# Designing a minibinder for an EthD domain-containing protein

The target is an EthD domain-containing protein from Agaricales.

Target sequence: MTSSFRTDRVRLAILVKRKPGTSKEEFSRYWAEVHGPLFASLPIAKSSIMKYEQAHANTAALQSLQAAGLKALEGDGMVIFEAESYEKIIEVMRSDDYQKIVIPDAEKFMDLGESQVLPVDLVTLIDKA

Starting binder: SKMSPEEFLDYLAKKYGFSKDLYNLIYDYIQNFLAANPKKSEKEQKEIIFKNILTIAEGKGVNIDESDKDKLVD

All structures and outcomes here are computed predictions, and none has been tested by experiment.

## Trial 1

The binder's Tyr29, on helix 2, rests against target Pro37 and Leu38, while its Ile48, on helix 3, meets target Val34. What does Y29Q+I48R do?

Predicted affinity decreases sharply, so the starting design remains the parent, the best design so far. The variant cannot be placed on the target with confidence. Polar side chains probably suit this nonpolar patch poorly, though either change could be responsible.

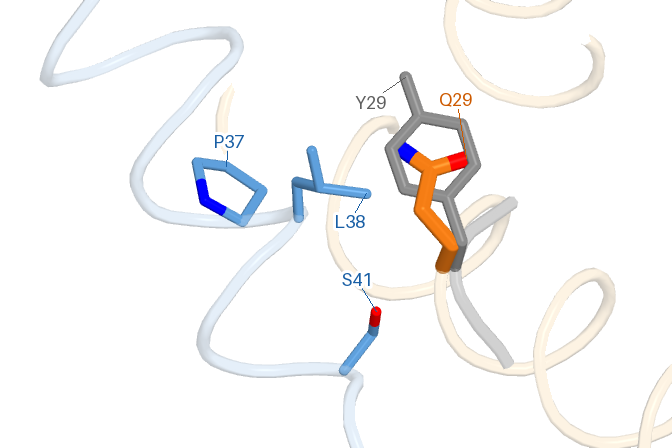
Y29Q beside target Pro37, Leu38 and Ser41, with the old side chain in gray, the new one in orange and target residues in blue. Throughout, dashed lines are the polar contacts of just the one model drawn; some don't hold up in repeat predictions, and the text doesn't count them.

## Trial 2

Ile56, on the binder's helix 3, touches target Leu38 and Ile101. How does I56M compare?

It is about level by the score, and the parent stays. Met56 reaches only target Leu38, while binder Tyr29 gains contact with target Ser41, and binder Asn52 with target Leu38. Another hydrophobic side chain seems an adequate substitute, perhaps helped by these adjustments.

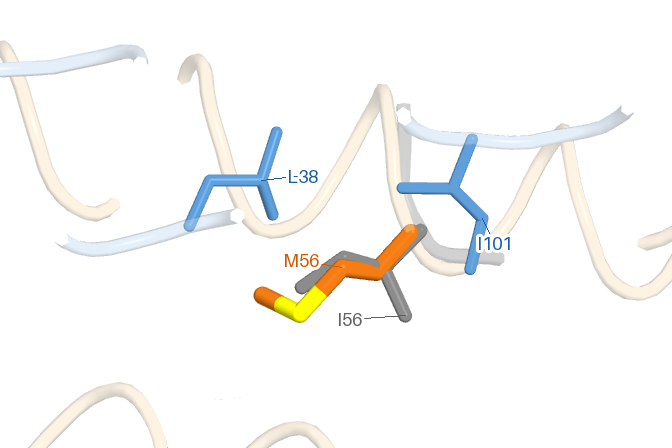
I56M with target Leu38 and Ile101.

## Trial 3

Binder Ala35, on helix 2, has no lasting contact with the target, and Asn52, on helix 3, only grazes target Tyr30, Val34, Leu38 and Asp105. What follows from A35E+N52Q?

The pair is predicted to boost binding greatly, and both changes enter the parent. Glu35 stays clear of the interface, but Gln52 hydrogen-bonds to target Tyr30 and Asp105 and leans on Val34. Glutamine's extra methylene plausibly brings its amide within reach, although this trial alone cannot divide the credit.

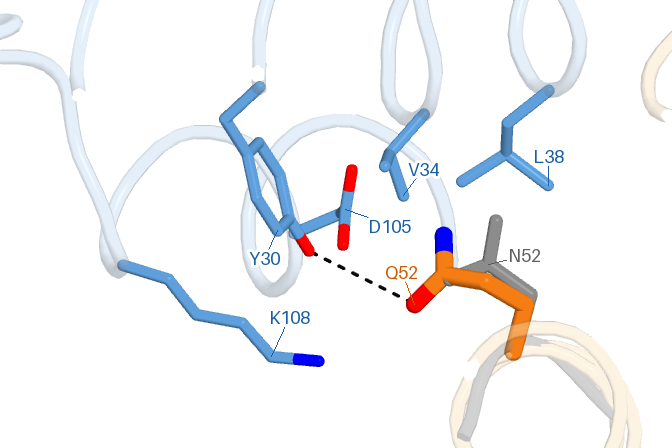
N52Q among target Tyr30, Val34, Leu38, Asp105 and Lys108.

## Trial 4

From a binder loop, Lys40 lies against target Glu33 and forms a salt bridge with it. What is the effect of K40N?

Predicted affinity decreases, and the change is dropped. Asn40 only brushes target Arg29 and Glu33. The shorter, neutral side chain cannot keep the salt bridge, which likely explains the cost.

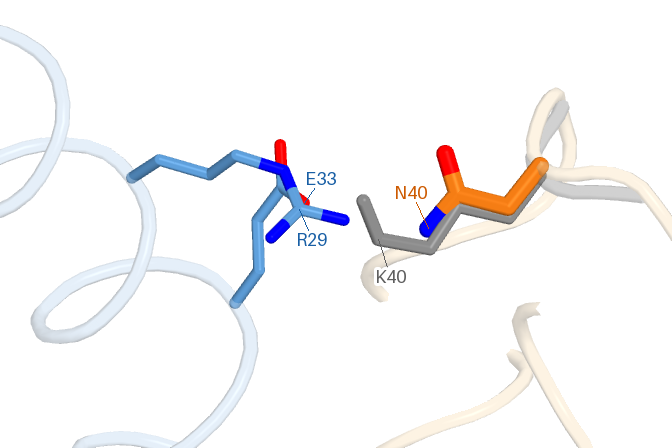
K40N near target Arg29 and Glu33.

## Trial 5

Binder Tyr29 contacts target Pro37 and Leu38, and binder Lys60, on helix 3, forms a salt bridge with target Asp97. How does Y29L+K60Y fare?

It is far inferior by the score and is set aside. Leu29 touches target Leu38 and Ser41, while Tyr60 hydrogen-bonds to target Asp97 and meets Ile101. Some contacts appear elsewhere, but the links from binder Asp28 to target Lys46 and from binder Leu25 and Asn32 to target Ser41 disappear. Helix 2 may have shifted, through either change or both.

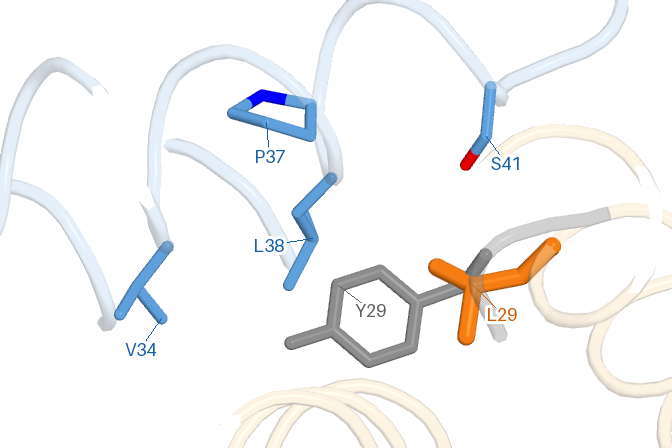
Y29L with target Val34, Pro37, Leu38 and Ser41.

## Trial 6

Asp28, on the binder's helix 2, pairs its charge with target Lys46. What happens with D28P?

The change is predicted to diminish binding severely, so the parent stands. Pro28 hardly reaches target Ser41 and Lys46, and binder Leu25 and Asn32 both lose hold of that serine. Proline removes the charge and, lacking a backbone NH, probably distorts the helix too.

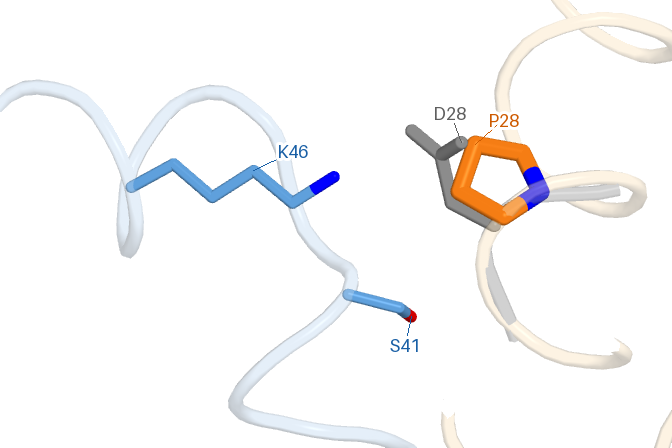
D28P beside target Ser41 and Lys46.

## Trial 7

Binder Ile56 sits against target Leu38 and Ile101, and binder Lys60 pairs with target Asp97. What does I56Y+K60L bring?

Predicted affinity decreases steeply, and neither change is kept. No reliable bound arrangement emerges. Tyrosine may be too bulky here, and leucine cannot form a salt bridge, but the two effects cannot be separated.

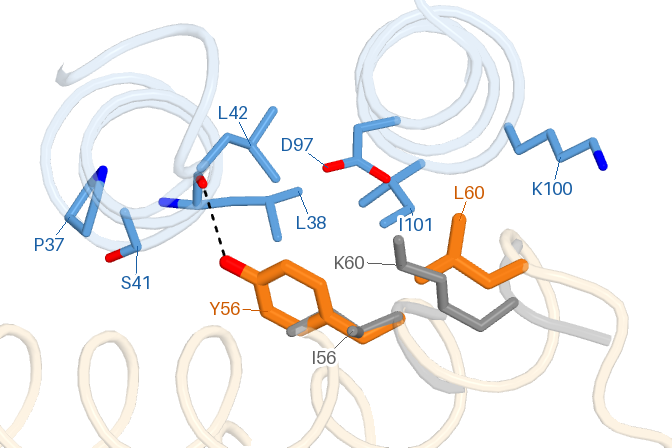
I56Y+K60L with target Pro37, Leu38, Ser41, Leu42, Asp97, Lys100 and Ile101.

## Trial 8

On helix 2, binder Asn32 touches target Pro37 and hydrogen-bonds to target Ser41. How does N32H perform?

By the score it is far inferior to the parent, which stays. His32 lies against target Ala40 and Ser41 without the hydrogen bond. Binder Leu25 also loses target Ser41, and binder Gln52 its bond to target Tyr30, suggesting that the larger ring disturbs the wider fit.

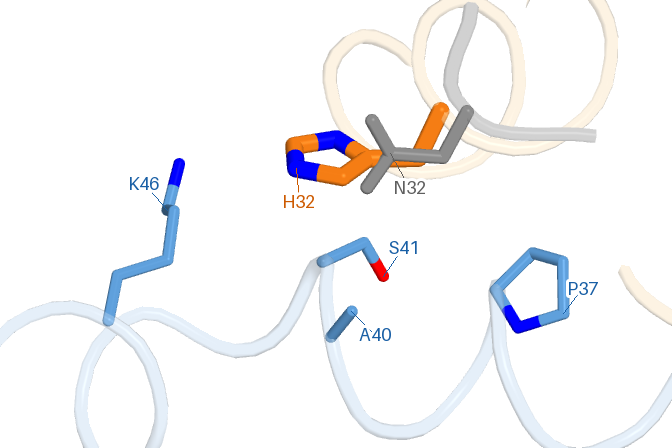
N32H near target Pro37, Ala40, Ser41 and Lys46.

## Trial 9

The binder's Ile56 contacts target Leu38 and Ile101. What comes of I56S?

A large decrease in predicted affinity rules the change out. The binder's placement becomes uncertain. Since methionine is tolerated here, serine is probably too small and polar to cover these hydrophobic target residues.

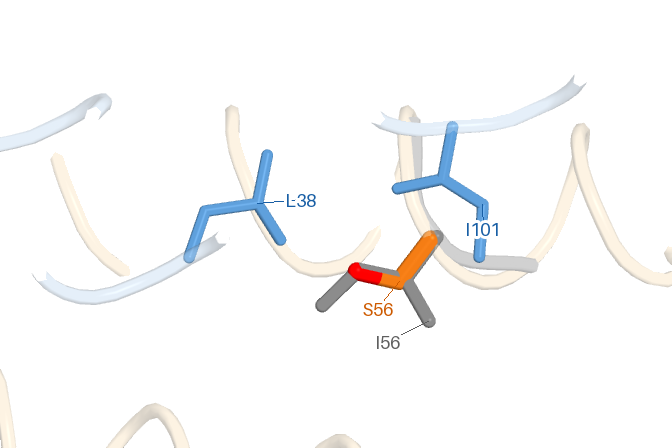
I56S with target Leu38 and Ile101.

## Trial 10

Binder Tyr29 lies against target Pro37 and Leu38. What does Y29F, which removes its hydroxyl, do?

Predicted affinity increases, and Y29F joins A35E+N52Q in the parent. Phe29 keeps both contacts and adds a backbone hydrogen bond with target Ser41. Without a hydroxyl to accommodate, the ring may settle more comfortably on the nonpolar patch.

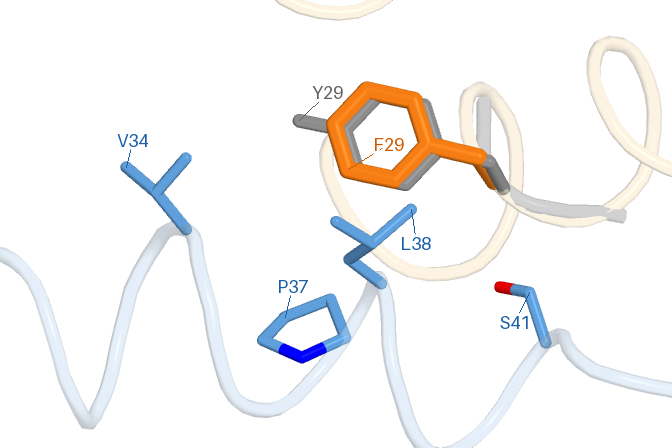
Y29F among target Val34, Pro37, Leu38 and Ser41.

## Trial 11

Asn37, in a binder loop, touches target Glu33 and hydrogen-bonds to its backbone. How does N37R turn out?

It is predicted to diminish binding greatly and is discarded. Arg37 finds no stable partner, and binder Lys40 loses its contact and salt bridge with target Glu33. The short amide apparently holds the loop in position, a job that an added positive charge does not replace.

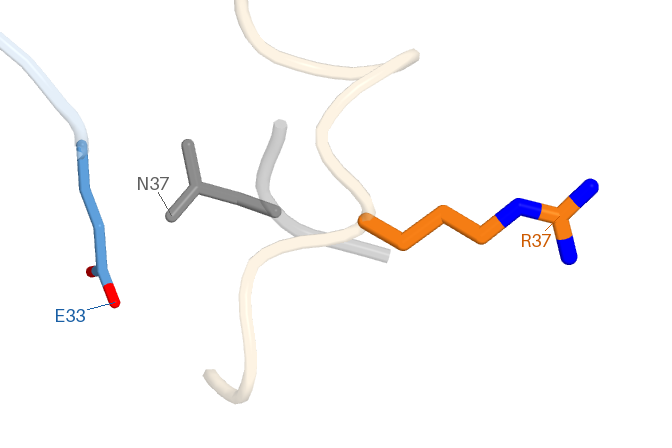
N37R beside target Glu33.

## Trial 12

In the current parent, Gln52 hydrogen-bonds to target Tyr30, Asp105 and Lys108 and touches Val34. What is the result of Q52N?

The variant is far inferior by the score, so glutamine stays. Asn52 merely skims target Tyr30, Val34, Leu38 and Asp105, and new contacts from binder Asp28 and Phe33 do not compensate. This reversal isolates position 52 and supports glutamine's reach as the main source of the gain in trial 3.

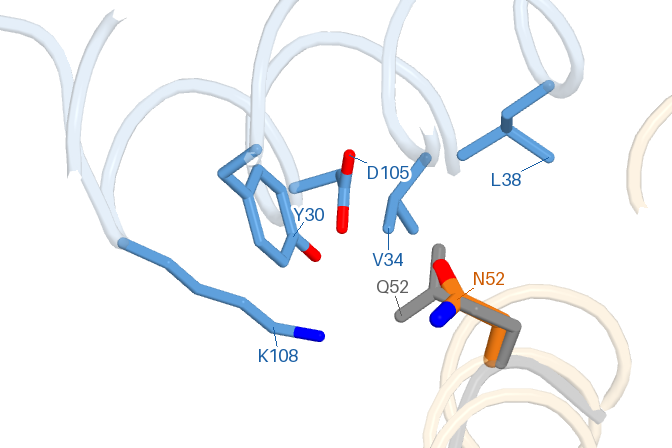
Q52N with target Tyr30, Val34, Leu38, Asp105 and Lys108.

## Trial 13

Binder Asp28 and Lys60 form salt bridges with target Lys46 and Asp97, respectively. Where does D28A+K60N lead?

Predicted affinity decreases heavily, leaving the parent in place. Ala28 makes a backbone hydrogen bond with target Ser41, and Asn60 scarcely meets target Ile101. Losing both salt bridges is the likely cause, though the share of each is unknown.

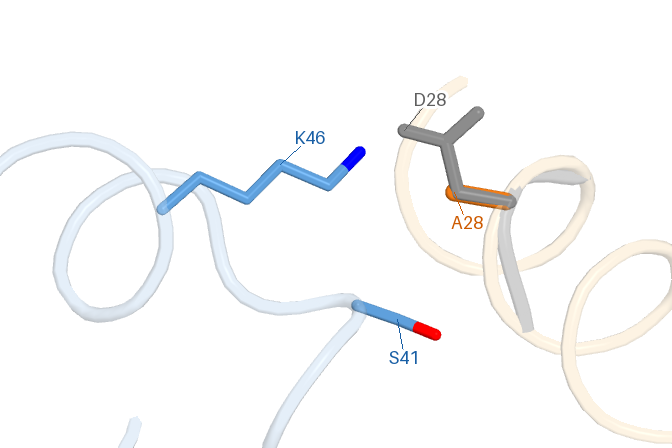
D28A near target Ser41 and Lys46.

## Trial 14

Binder Gln31, on helix 2, has no regular target partner, and Gly59, on helix 3, lightly brushes target Lys100 and Ile101. What does Q31E+G59A do?

The pair is predicted to diminish binding and is not adopted. Glu31 remains unengaged, while Ala59 presses against both target residues. Binder Asp28 gains contact with target Ser41, but binder Thr55 loses its hydrogen bond to target Lys108. The methyl may nudge helix 3, or the new charge may be unfavorable; the contacts do not settle it.

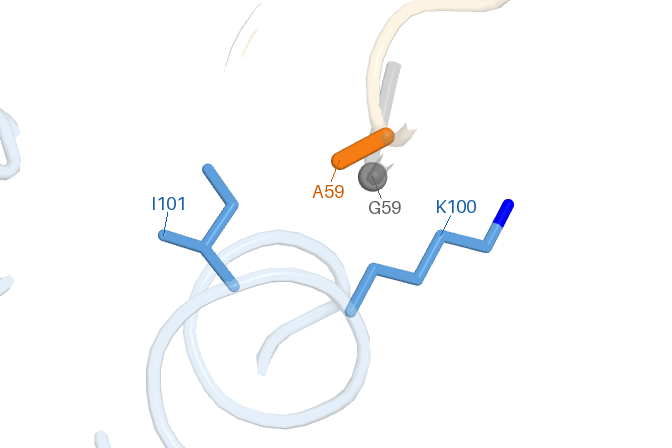
G59A beside target Lys100 and Ile101.

## Trial 15

Binder Asn32 meets target Pro37 and hydrogen-bonds to Ser41, while binder Thr55, on helix 3, hydrogen-bonds to target Lys108. How does N32L+T55Y compare?

It proves far inferior by the score, and the parent holds. Leu32 touches target Pro37, Ala40 and Ser41. Tyr55 lies against target Leu38, Ile101 and Asp105, bonding to the backbone of the latter two. However, hydrogen bonds vanish between binder positions 29 and 32 and target Ser41, and between binder Gln52 and target Tyr30 and Asp105. The added bulk seems to displace more valuable polar contacts.

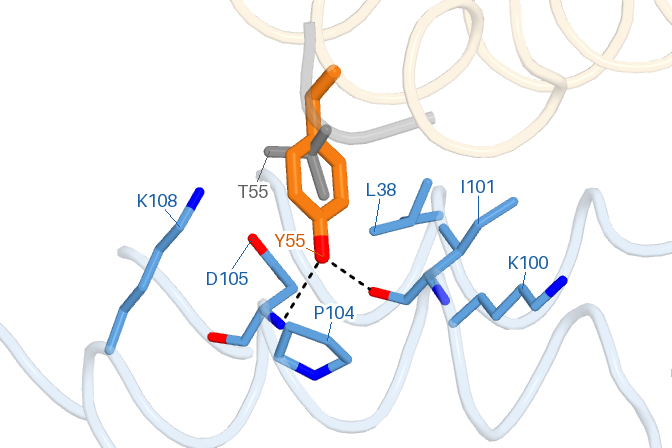
T55Y among target Leu38, Lys100, Ile101, Pro104, Asp105 and Lys108.

## Trial 16

Binder Thr55 hydrogen-bonds to target Lys108. What happens with T55M?

Predicted affinity is essentially unchanged, and the parent keeps threonine. Met55 trades the hydrogen bond for contact with target Asp105. Either that bond contributes little or the new contact makes up for it.

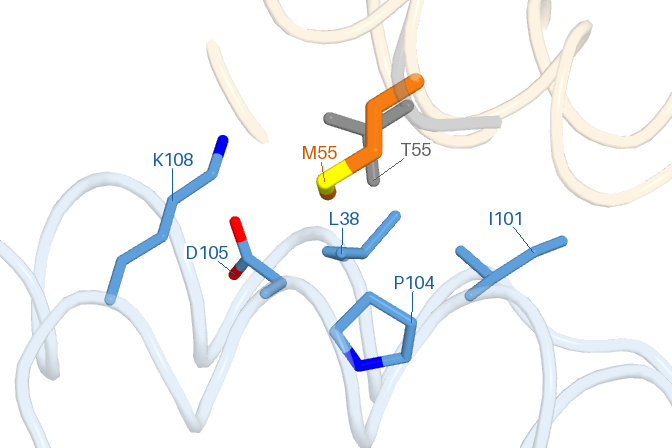
T55M with target Leu38, Ile101, Pro104, Asp105 and Lys108.

## Trial 17

Binder Gly59 grazes target Lys100 and Ile101, and its neighbor Lys60 pairs with target Asp97. What follows from G59N+K60S?

Together they are predicted to diminish binding sharply, and both are dropped. Asn59 meets target Pro104, while Ser60 only skims target Ile101. Despite new contacts on helix 2, binder Leu25 loses target Ser41, and binder Gln52 and Thr55 lose their bonds to target Tyr30 and Lys108, respectively. The missing salt bridge, crowding at position 59, or both may be responsible.

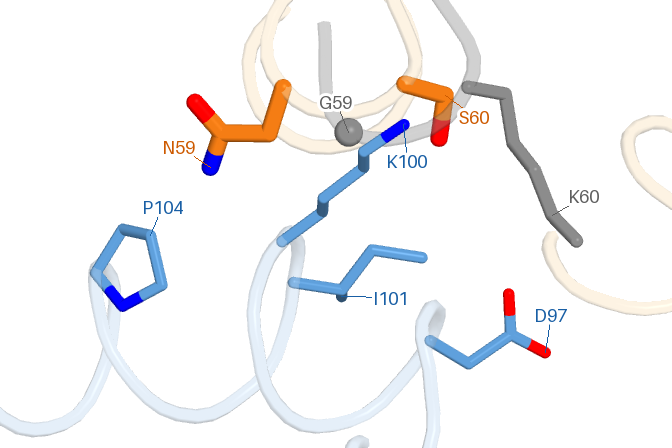
G59N+K60S near target Asp97, Lys100, Ile101 and Pro104.

## Trial 18

On helix 2, binder Leu25 rests against target Ser41 and Leu42, and binder Asn32 touches target Pro37 and bonds to Ser41. How does L25I+N32D fare?

Predicted affinity decreases, so the parent is retained. Ile25 contacts target Leu42 and Pro43, and Asp32 keeps only target Pro37. Target Ser41 gains contact with binder Asp28 but loses its hydrogen bonds with binder positions 29 and 32. Binder Asp21 also comes close to target Asp97, so both lost bonds and charge repulsion may contribute.

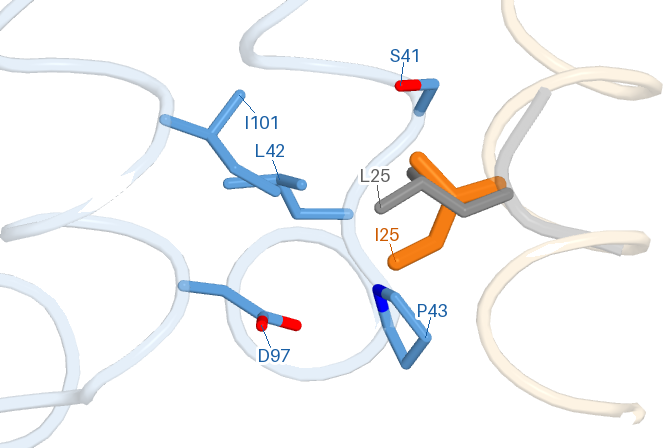
L25I with target Ser41, Leu42, Pro43, Asp97 and Ile101.

## Trial 19

Binder Gln52 bonds to target Tyr30, Asp105 and Lys108 and touches Val34, while binder Ile56 meets target Leu38 and Ile101. What does Q52V+I56L do?

The result is far inferior by the score and is not kept. Val52 touches only target Leu38, whereas Leu56 preserves isoleucine's contacts. The lost hydrogen bonds are the likelier cause, in line with trial 12, although I56L is not tested alone.

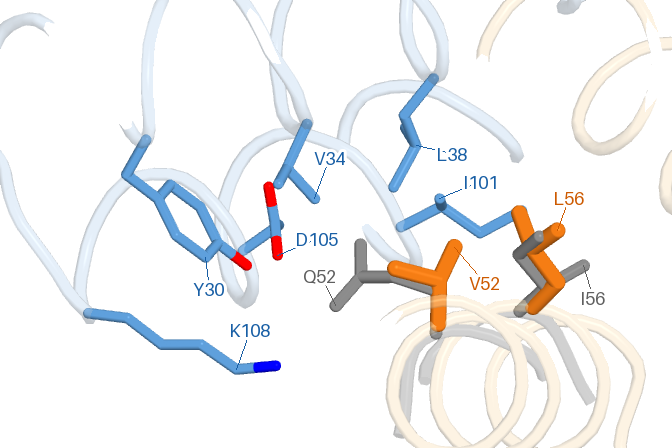
Q52V+I56L among target Tyr30, Val34, Leu38, Ile101, Asp105 and Lys108.

## What the predictions favor

The best design carries Y29F+A35E+N52Q. It is far superior to the start by the score, and its interface is predicted with confidence.

Final binder: SKMSPEEFLDYLAKKYGFSKDLYNLIYDFIQNFLEANPKKSEKEQKEIIFKQILTIAEGKGVNIDESDKDKLVD

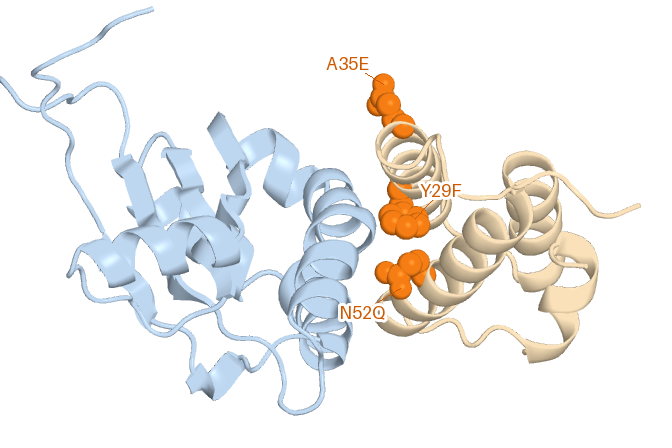
The final complex, with the target in pale blue, the binder in pale orange and side chains that differ from the start as orange spheres.

The predictions favor a hydrophobic center. Binder Phe29 covers target Pro37 and Leu38 and is preferred to tyrosine. Binder position 56, facing target Leu38 and Ile101, wants a medium-sized nonpolar side chain such as isoleucine or methionine. Binder Leu25, Phe33 and Ile48 extend the contact surface, though their individual value is untested.

Around that center, polar side chains need suitable reach. Binder Gln52 engages target Tyr30, Asp105 and Lys108 where asparagine falls short, while compact Asn32 suits target Ser41. In the binder's loop, Asn37 and Lys40 both hold target Glu33. Salt bridges from binder Asp28 to target Lys46 and from binder Lys60 to target Asp97 also appear worth keeping, although that evidence comes from paired changes and a proline substitution. Binder position 55 accepts either threonine or methionine.

The predictions argue against polar residues in the hydrophobic center, proline within helix 2, and extra bulk that gains contact at the expense of existing hydrogen bonds.